Redesigning a small binder for a phage coat protein, one mutant at a time

The target is a coat protein from the Leviviricetes, a class of RNA phages whose coat proteins assemble into the shell around the genome. The surface covered by the binder is mostly β-sheet. One strand, running from Arg72 to Ala83, offers an exposed edge along which another strand can pair. Beside it lies a more polar face with Ser42, Gln44, Arg50 and Arg54, and at the far side sit a loop around Pro84 and Tyr88 and a helix carrying Gln93, Val97 and Ile101. The surface is therefore mixed: greasy patches, several positive charges, and one prominent acid, Asp82.

Target sequence: MALSDPLSITINGTAHSLPRTSAAPNKGTYTSNDGTVQETASHQYGKRNRHLFRVDTSKVAADPFQSSVNARYAMSAYLVIDAPTVGYTVAEQKAVVDGLIAQLSASSGALITKIIGGEN

The binder is a minibinder of 66 residues. Its second helix lies over the polar face, with Asp14 and Asp25 forming salt bridges to target arginines and Trp17 packing among Ser42, Arg50, Leu52 and Val80. A loop, residues 29 to 34, runs past the target's Arg48. A short strand, residues 35 to 42, pairs with the target's edge strand, and the third helix adds Gln46.

Starting binder sequence: HHNHPEDPNLPAGDVLWRAMNEYLDEAYPPDAGPHVYIMLGDDRSQRAMAAALRQTAEELRRRREQ

The structures and the effects described here are all computed: they are plausible predictions from a structural model, and none has been checked by experiment.

The first mutant puts methionine in place of Leu16. This residue sits on the second helix, where the leucine packs on the target's Tyr78. Should the mutation be made, recognition of the target is predicted to improve, so it is carried forward. Met16 still packs on Tyr78. Both side chains are nonpolar and similar in size, and the contacts do not show where the gain comes from.

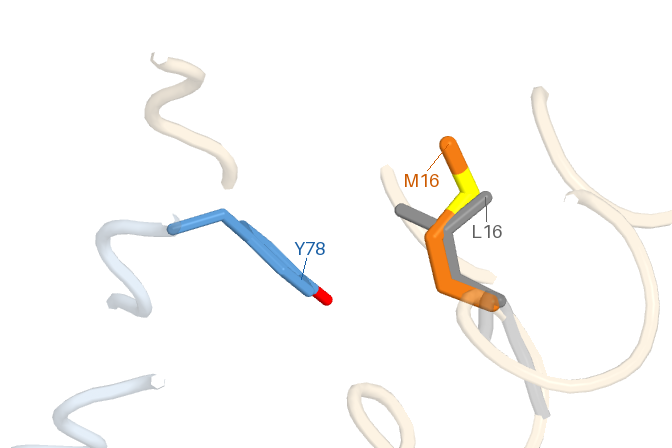
Methionine in place of Leu16 on the binder, with the old side chain in gray, the new one in orange and the target's Tyr78 in blue. Only one of the repeated predictions is pictured each time, with dashes for its possible hydrogen bonds; the description keeps to bonds found in a majority of the models.

The next mutant carries two mutations: lysine in place of Met39 and serine in place of Asp43. Met39, in the middle of the binder's strand, pairs backbone to backbone with the target's Tyr78 and packs on its side chain; Asp43 only grazes Ala74. Predicted binding strength for this double mutant seems lower than for the best design so far, which stays as it was. The model does not place either new residue with confidence, so there are no new contacts to read. A charged lysine is probably a poor substitute for a nonpolar side chain against Tyr78, though the change at position 43 may contribute.

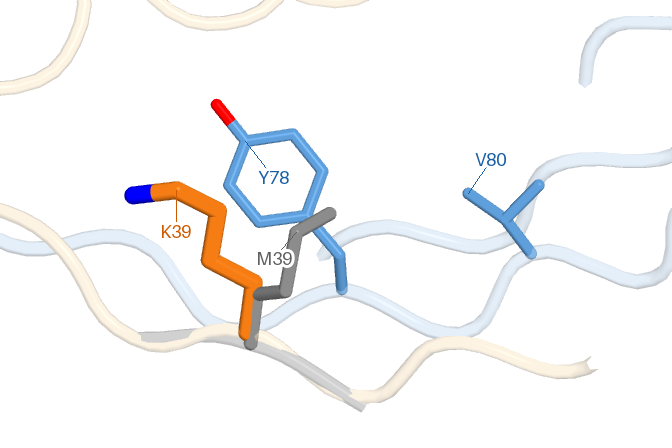
Lysine in place of Met39 on the binder, shown with the target's Tyr78 and Val80.

Now asparagine goes in place of His35, the first residue of the binder's strand. The histidine pairs through its backbone with the target's Asp82. This mutant can be flagged as probably tighter than the best design so far, and it is kept. The backbone pairing survives, Asn35 adds a hydrogen bond to Asp82, and the backbone of the binder's Pro29 gains one to Arg48. A small polar side chain beside an acid is a likely reason for the gain.

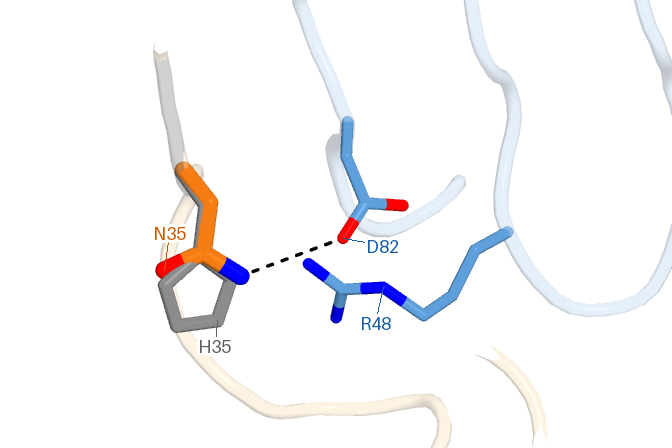
Asparagine in place of His35 on the binder, shown with the target's Arg48 and Asp82.

Two mutations follow on the same strand: phenylalanine in place of Tyr37 and serine in place of Asp42. Tyr37 pairs with the backbone of the target's Val80 and packs on its side chain, while Asp42 lies at the margin, near Ala74 and Met75. Modelled against the target, this variant shows a predicted gain in affinity, and both mutations are carried forward. The listed contacts are the same as before. Losing a polar hydroxyl next to a valine may help, but the two changes were made together and their shares cannot be separated.

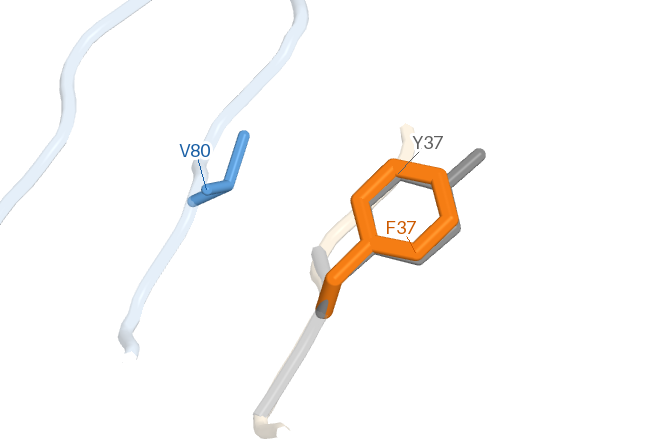
Phenylalanine in place of Tyr37 on the binder, shown with the target's Val80.

The next mutant has leucine in place of Val36, a strand residue that packs on the target's Val97. Should the mutation be made, recognition of the target is expected to continue essentially unaltered, and the valine stays. Leu36 reaches Leu79 as well as Val97, and the binder's Tyr28 now packs on Arg48, but Gln46 loses its hydrogen bond to Tyr78. The gains and the loss may roughly cancel.

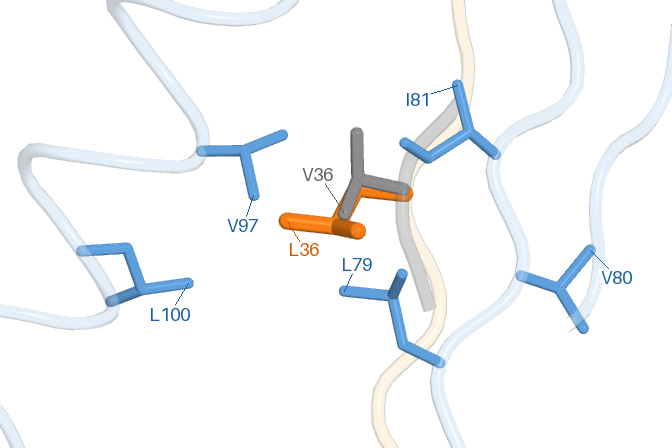
Leucine in place of Val36 on the binder, shown with the target's Leu79, Val80, Ile81, Val97 and Leu100.

Another pair comes next: valine in place of Leu24 and tryptophan in place of Ala32. Leu24, on the second helix, packs on the target's Arg50 and Asp82. Ala32, in the loop, gives a backbone hydrogen bond to Arg48. Predicted binding strength seems far lower than for the best design so far, so neither mutation is kept. The model no longer places these residues reliably. The much larger side chain at position 32 may not fit the loop's close approach to Arg48, but the pair does not reveal which mutation does the damage.

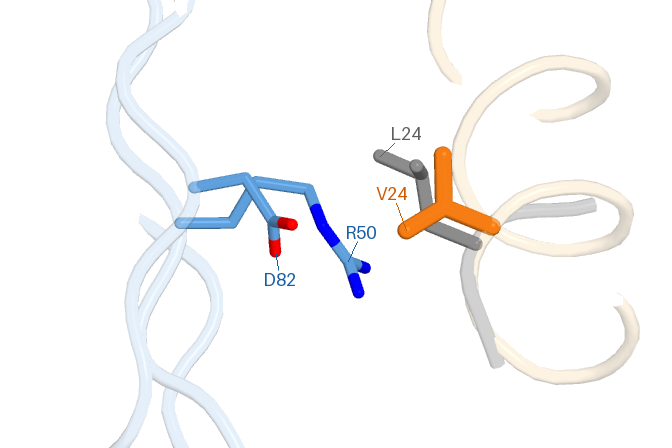
Valine in place of Leu24 on the binder, shown with the target's Arg50 and Asp82.

A triple mutant puts valine in place of Ala12, glutamine in place of Leu24 and valine in place of Phe37. Ala12 only brushes the target's Tyr78, Leu24 packs on Arg50 and Asp82, and Phe37 pairs with and packs on Val80. This one is flagged as probably much looser than the best design so far, and is set aside. Again the new residues have no dependable placement. Position 37 loses an aromatic ring and position 24 a nonpolar side chain; either could matter, and the combination cannot say which.

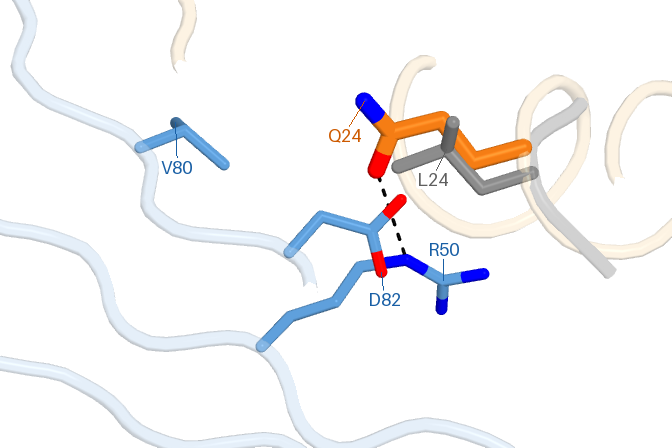
Glutamine in place of Leu24 on the binder, shown with the target's Arg50, Val80 and Asp82.

Two neighbors on the second helix change next: tyrosine in place of Asp14 and asparagine in place of Trp17. Asp14 holds a salt bridge with the target's Arg54. Trp17 hydrogen-bonds to Ser42 and packs on Ser42, Arg50, Leu52 and Val80. Modelled against the target, the double mutant shows a large predicted loss in affinity, and the best design so far is unchanged. Neither new side chain is placed with confidence. The mutant gives up a negative charge facing an arginine and a large aromatic surface at once, and both losses probably count.

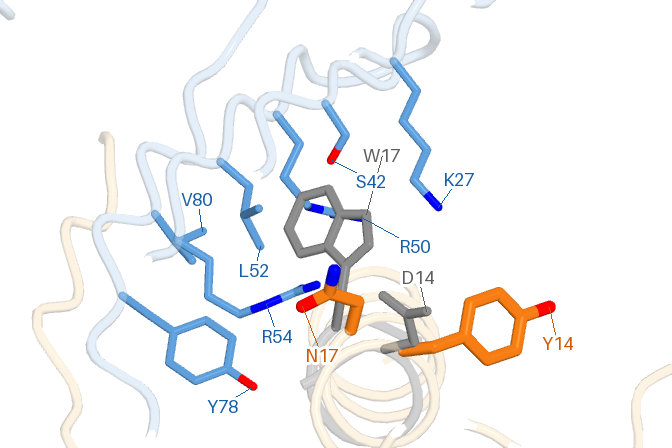
Asparagine in place of Trp17 and tyrosine in place of Asp14 on the binder, shown with the target's Lys27, Ser42, Arg50, Leu52, Arg54, Tyr78 and Val80.

Glutamine is then tried in place of Pro34, at the end of the loop, where the proline packs on the target's Ala83, Pro84 and Tyr88. Should this mutation be made, recognition of the target is predicted to deteriorate, so the proline stays. Gln34 turns toward Ile81, Ala83 and Gln93, and its side chain hydrogen-bonds to the backbone of Gln93; the binder's Ile38 also picks up Leu79. These gains apparently do not repay the lost packing on Pro84 and Tyr88.

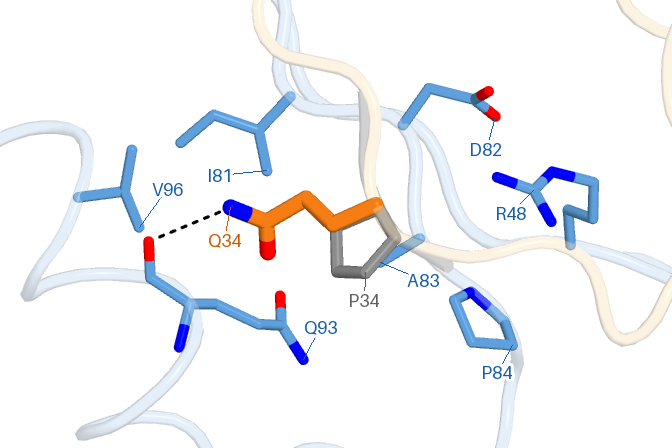
Glutamine in place of Pro34 on the binder, shown with the target's Arg48, Ile81, Asp82, Ala83, Pro84, Gln93 and Val96.

Phenylalanine in place of Tyr28 is a smaller change. This residue lies where the second helix gives way to the loop, and the tyrosine comes only marginally near the target's Arg48. Predicted binding strength for the mutant seems level with the best design so far, and the tyrosine is retained. Phe28 has the same slight contact, so the hydroxyl probably contributes little here.

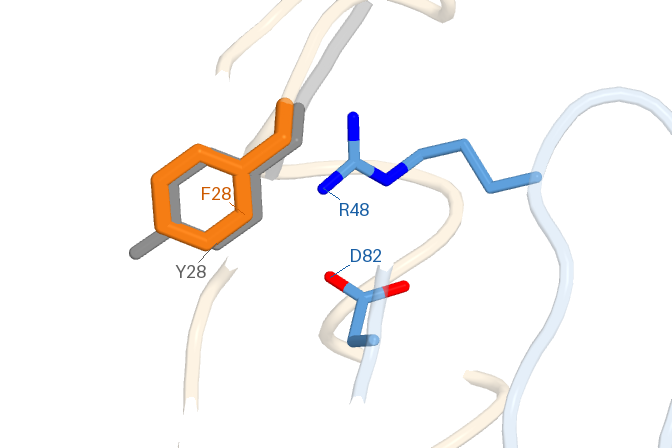
Phenylalanine in place of Tyr28 on the binder, shown with the target's Arg48 and Asp82.

Glutamine in place of Pro34 returns, this time with isoleucine in place of Leu40. The proline's contacts are as before, and Leu40, on the strand, packs on the target's Met75 and Ala77. The double mutant is flagged as probably looser than the best design so far, and is not adopted. Gln34 makes the same new contacts as it did alone, while Ile40 keeps Ala77 but loses Met75. The glutamine is already predicted to weaken binding by itself, so it probably explains at least part of this result.

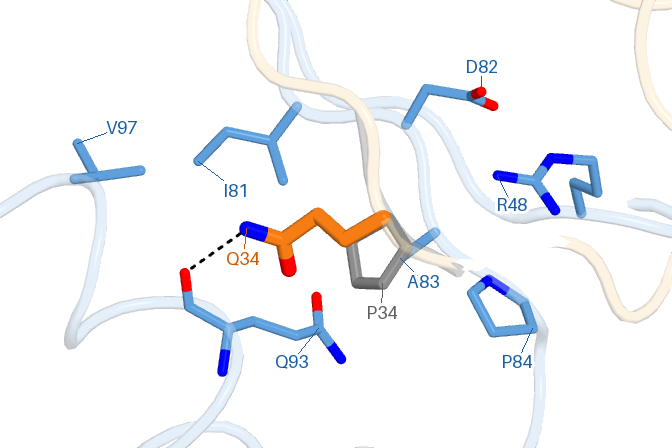
Glutamine in place of Pro34 on the binder, shown with the target's Arg48, Ile81, Asp82, Ala83, Pro84, Gln93 and Val97.

The next mutant combines alanine in place of Pro8 with leucine in place of Ile38. Pro8, on the first helix, has no steady contact with the target; Ile38, on the strand, packs on Leu100. Modelled against the target, the variant shows a predicted gain in affinity, and both mutations are carried forward. Leu38 packs on Leu79 instead of Leu100, and the binder's Trp17 adds packing on His51. The nonpolar contact has moved rather than grown, so the source of the gain remains unclear.

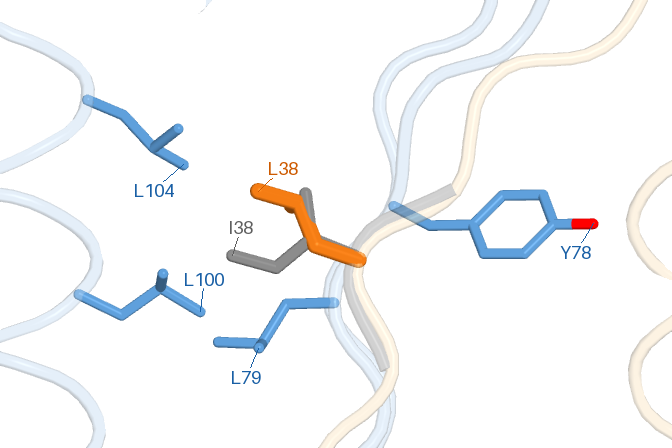
Leucine in place of Ile38 on the binder, shown with the target's Tyr78, Leu79, Leu100 and Leu104.

Three strand mutations come together: isoleucine in place of Leu38, phenylalanine in place of Met39 and alanine in place of Gly41. Leu38 packs on the target's Leu79, Met39 pairs with and packs on Tyr78, and Gly41 pairs with the backbone of Ser76. Should these mutations be made, recognition of the target is predicted to improve, and all three are kept. Each residue retains its listed contacts, though Trp17 no longer packs on His51. An aromatic ring at position 39 plausibly suits Tyr78, but nothing isolates it from the other two changes.

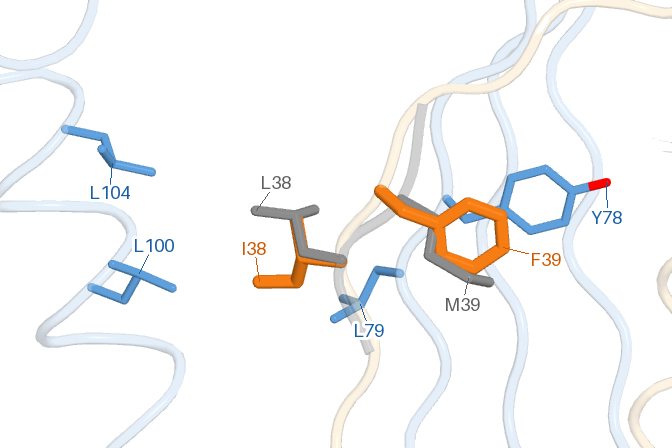
Phenylalanine in place of Met39 and isoleucine in place of Leu38 on the binder, shown with the target's Tyr78, Leu79, Leu100 and Leu104.

Attention returns to the loop and the start of the strand, with valine in place of Ala32 and tyrosine in place of Asn35. Ala32 gives its backbone hydrogen bond to the target's Arg48; Asn35 pairs with Asp82 and also hydrogen-bonds to it. Predicted binding strength seems far lower than for the best design so far, which is left alone. The model gives no reliable placement for either new residue. Both side chains are bulkier than those they replace, and crowding is a possible cause.

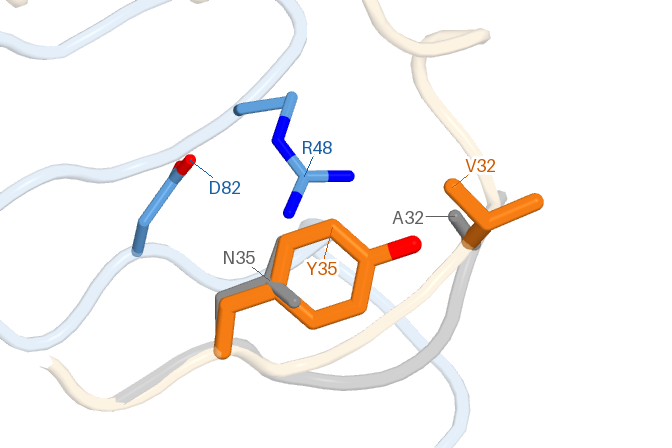
Tyrosine in place of Asn35 and valine in place of Ala32 on the binder, shown with the target's Arg48 and Asp82.

On the second helix, glutamate now replaces Asp14 and leucine replaces Met16. Asp14 forms salt bridges with the target's Lys27 and Arg54, and Met16 packs on Tyr78. The pair is flagged as probably indistinguishable from the best design so far, and is not carried forward. Glu14 keeps both salt bridges and Leu16 keeps Tyr78, as might be expected when charge and nonpolar character are preserved.

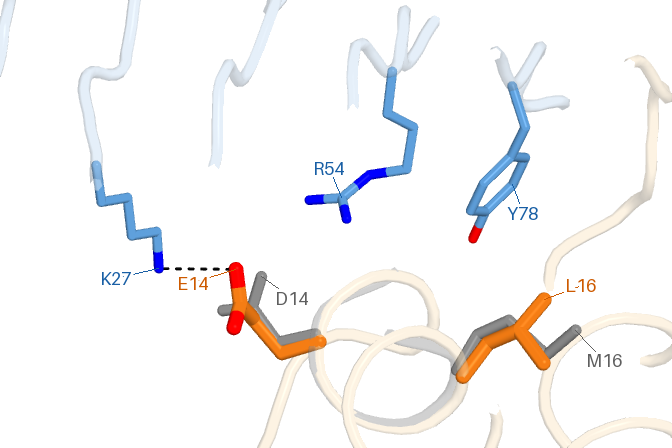
Glutamate in place of Asp14 and leucine in place of Met16 on the binder, shown with the target's Lys27, Arg54 and Tyr78.

Two arginines are tried on the third helix, in place of Gln55 and Thr56. Neither original residue has a steady contact with the target. Modelled against it, the variant shows no predicted change in affinity, and the best design so far stands. The arginines find no steady contact either, which probably explains the neutral result.

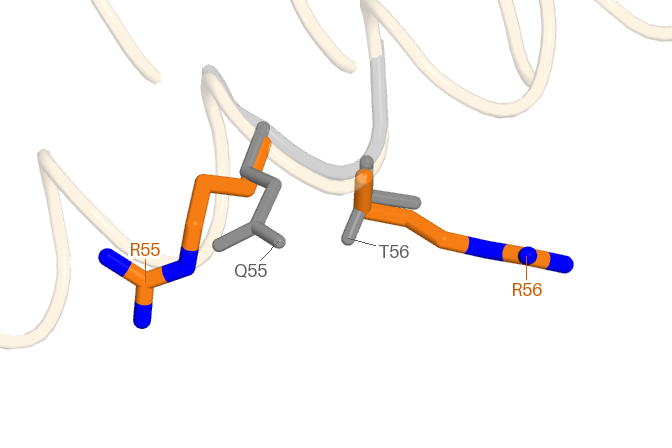
Arginine in place of Gln55 and of Thr56 on the binder, with no target residue close enough to be drawn.

Next, glutamate goes in place of Gly33 and serine in place of Leu40. Gly33 lies in the loop, its backbone hydrogen-bonded to the target's Arg48, and Leu40 packs on Met75 and Ala77. Should both mutations be made, recognition of the target is predicted to improve, and they are carried forward. Glu33 keeps the backbone hydrogen bond, while Ser40 keeps only Ala77. Elsewhere on the binder, Pro34 adds Gln93, and Ile38 adds Val97 and Ile101. A negative charge near Arg48 may help, but the pair does not show how much each mutation contributes.

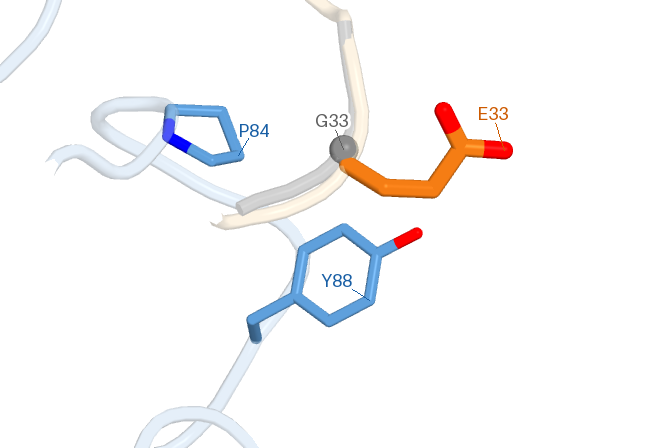
Glutamate in place of Gly33 on the binder, shown with the target's Pro84 and Tyr88.

A triple mutant then puts glutamine in place of Asn21, glutamate in place of Asp31 and glycine back in place of Glu33. Asn21 packs on the target's Gln44 and hydrogen-bonds to Arg50, Asp31 barely reaches Arg48 and Pro84, and Glu33 has its backbone hydrogen bond to Arg48. Predicted binding strength seems lower than for the best design so far, so none of the three is kept. Gln21 still packs on Gln44 but loses Arg50, and contacts fade elsewhere: Trp17 with Arg50, Pro34 with Gln93, and Ile38 with Val97. The longer side chain at 21 and the lost charge at 33 are both candidates for the cause.

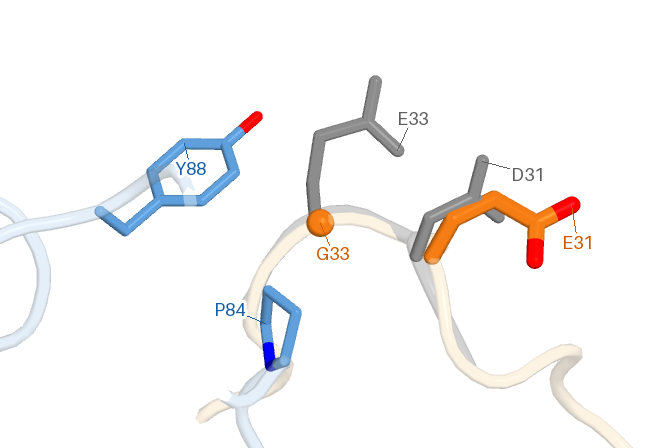
Glycine in place of Glu33 and glutamate in place of Asp31 on the binder, shown with the target's Pro84 and Tyr88.

One more double mutant places arginine in place of Asp14 and tyrosine in place of Pro30. Asp14 has its salt bridge with the target's Arg54; Pro30, in the loop, packs on Lys47 and gives a backbone hydrogen bond to Arg48. This variant is flagged as probably much looser than the best design so far, and is rejected. Arg14 lies close to Lys27, a like charge, and Tyr30 keeps the backbone hydrogen bond but not the packing on Lys47. Pro34, Val36 and Ile38 also lose contacts, with Gln93, Ile81 and Val97 respectively. Charge repulsion at position 14 is a likely contributor, with an unknown share from position 30.

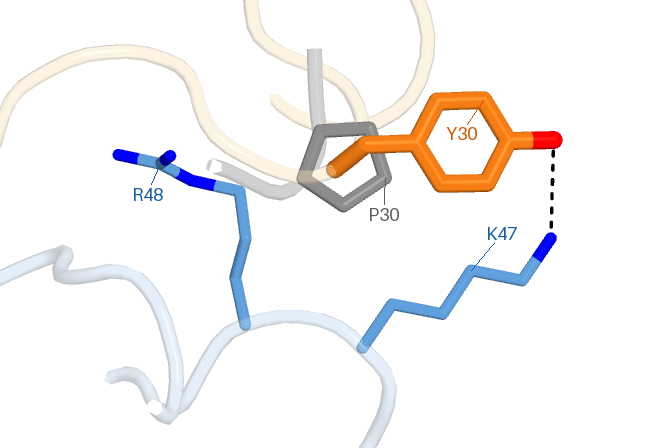
Tyrosine in place of Pro30 on the binder, shown with the target's Lys47 and Arg48.

The overall best is therefore the design that gained Glu33 and Ser40. It differs from the starting binder at nine positions: Ala8, Met16, Glu33, Asn35, Phe37, Phe39, Ser40, Ala41 and Ser42. Its predicted binding is far stronger than that of the start.

Final binder sequence: HHNHPEDANLPAGDVMWRAMNEYLDEAYPPDAEPNVFIFSASDRSQRAMAAALRQTAEELRRRREQ

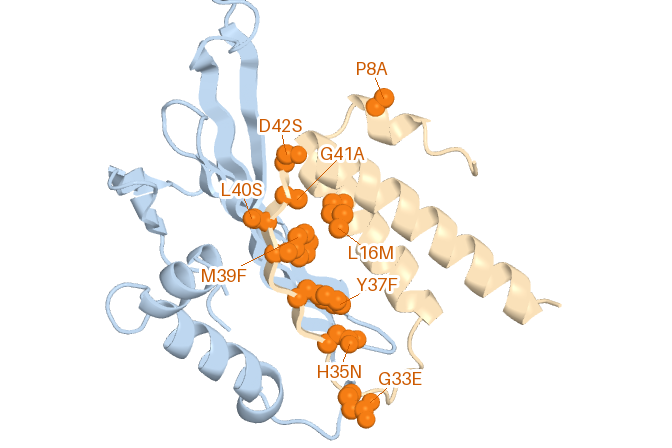
The whole final complex, with the target in pale blue, the binder in pale orange, and the side chains that differ from the start as orange spheres.

What does this target want from a binder? The predictions favor a strand that pairs with the target's edge, from Ser76 to Asp82, with side chains chosen position by position. Position 35 does well with asparagine, which can hydrogen-bond to Asp82. Positions 37 and 39 appear to suit phenylalanine, against Val80 and Tyr78; lysine at 39 and valine at 37 appear only in weaker combinations. Positions 36 and 38 need nonpolar side chains but tolerate some variety in shape. Position 40 seems able to give up its leucine for serine, at least alongside Glu33.

On the second helix, the predictions favor an acid at position 14, aspartate or glutamate, facing Lys27 and Arg54. Leucine or methionine serves at 16. Keeping Trp17, Asn21 and Leu24 looks prudent, since every mutant that changes one of them is predicted to be weaker, though always with other mutations present.

In the loop, proline at 34 has the clearest support, because glutamine is predicted to weaken binding there even on its own. Small Ala32 and Pro30 are best left alone, and glutamate at 33 looks favorable, all with the doubt that comes from combined mutations. The main things to avoid are positive charge at position 14, bulk at 32 and 35, and effort spent on positions such as 55 and 56, which do not reach the target.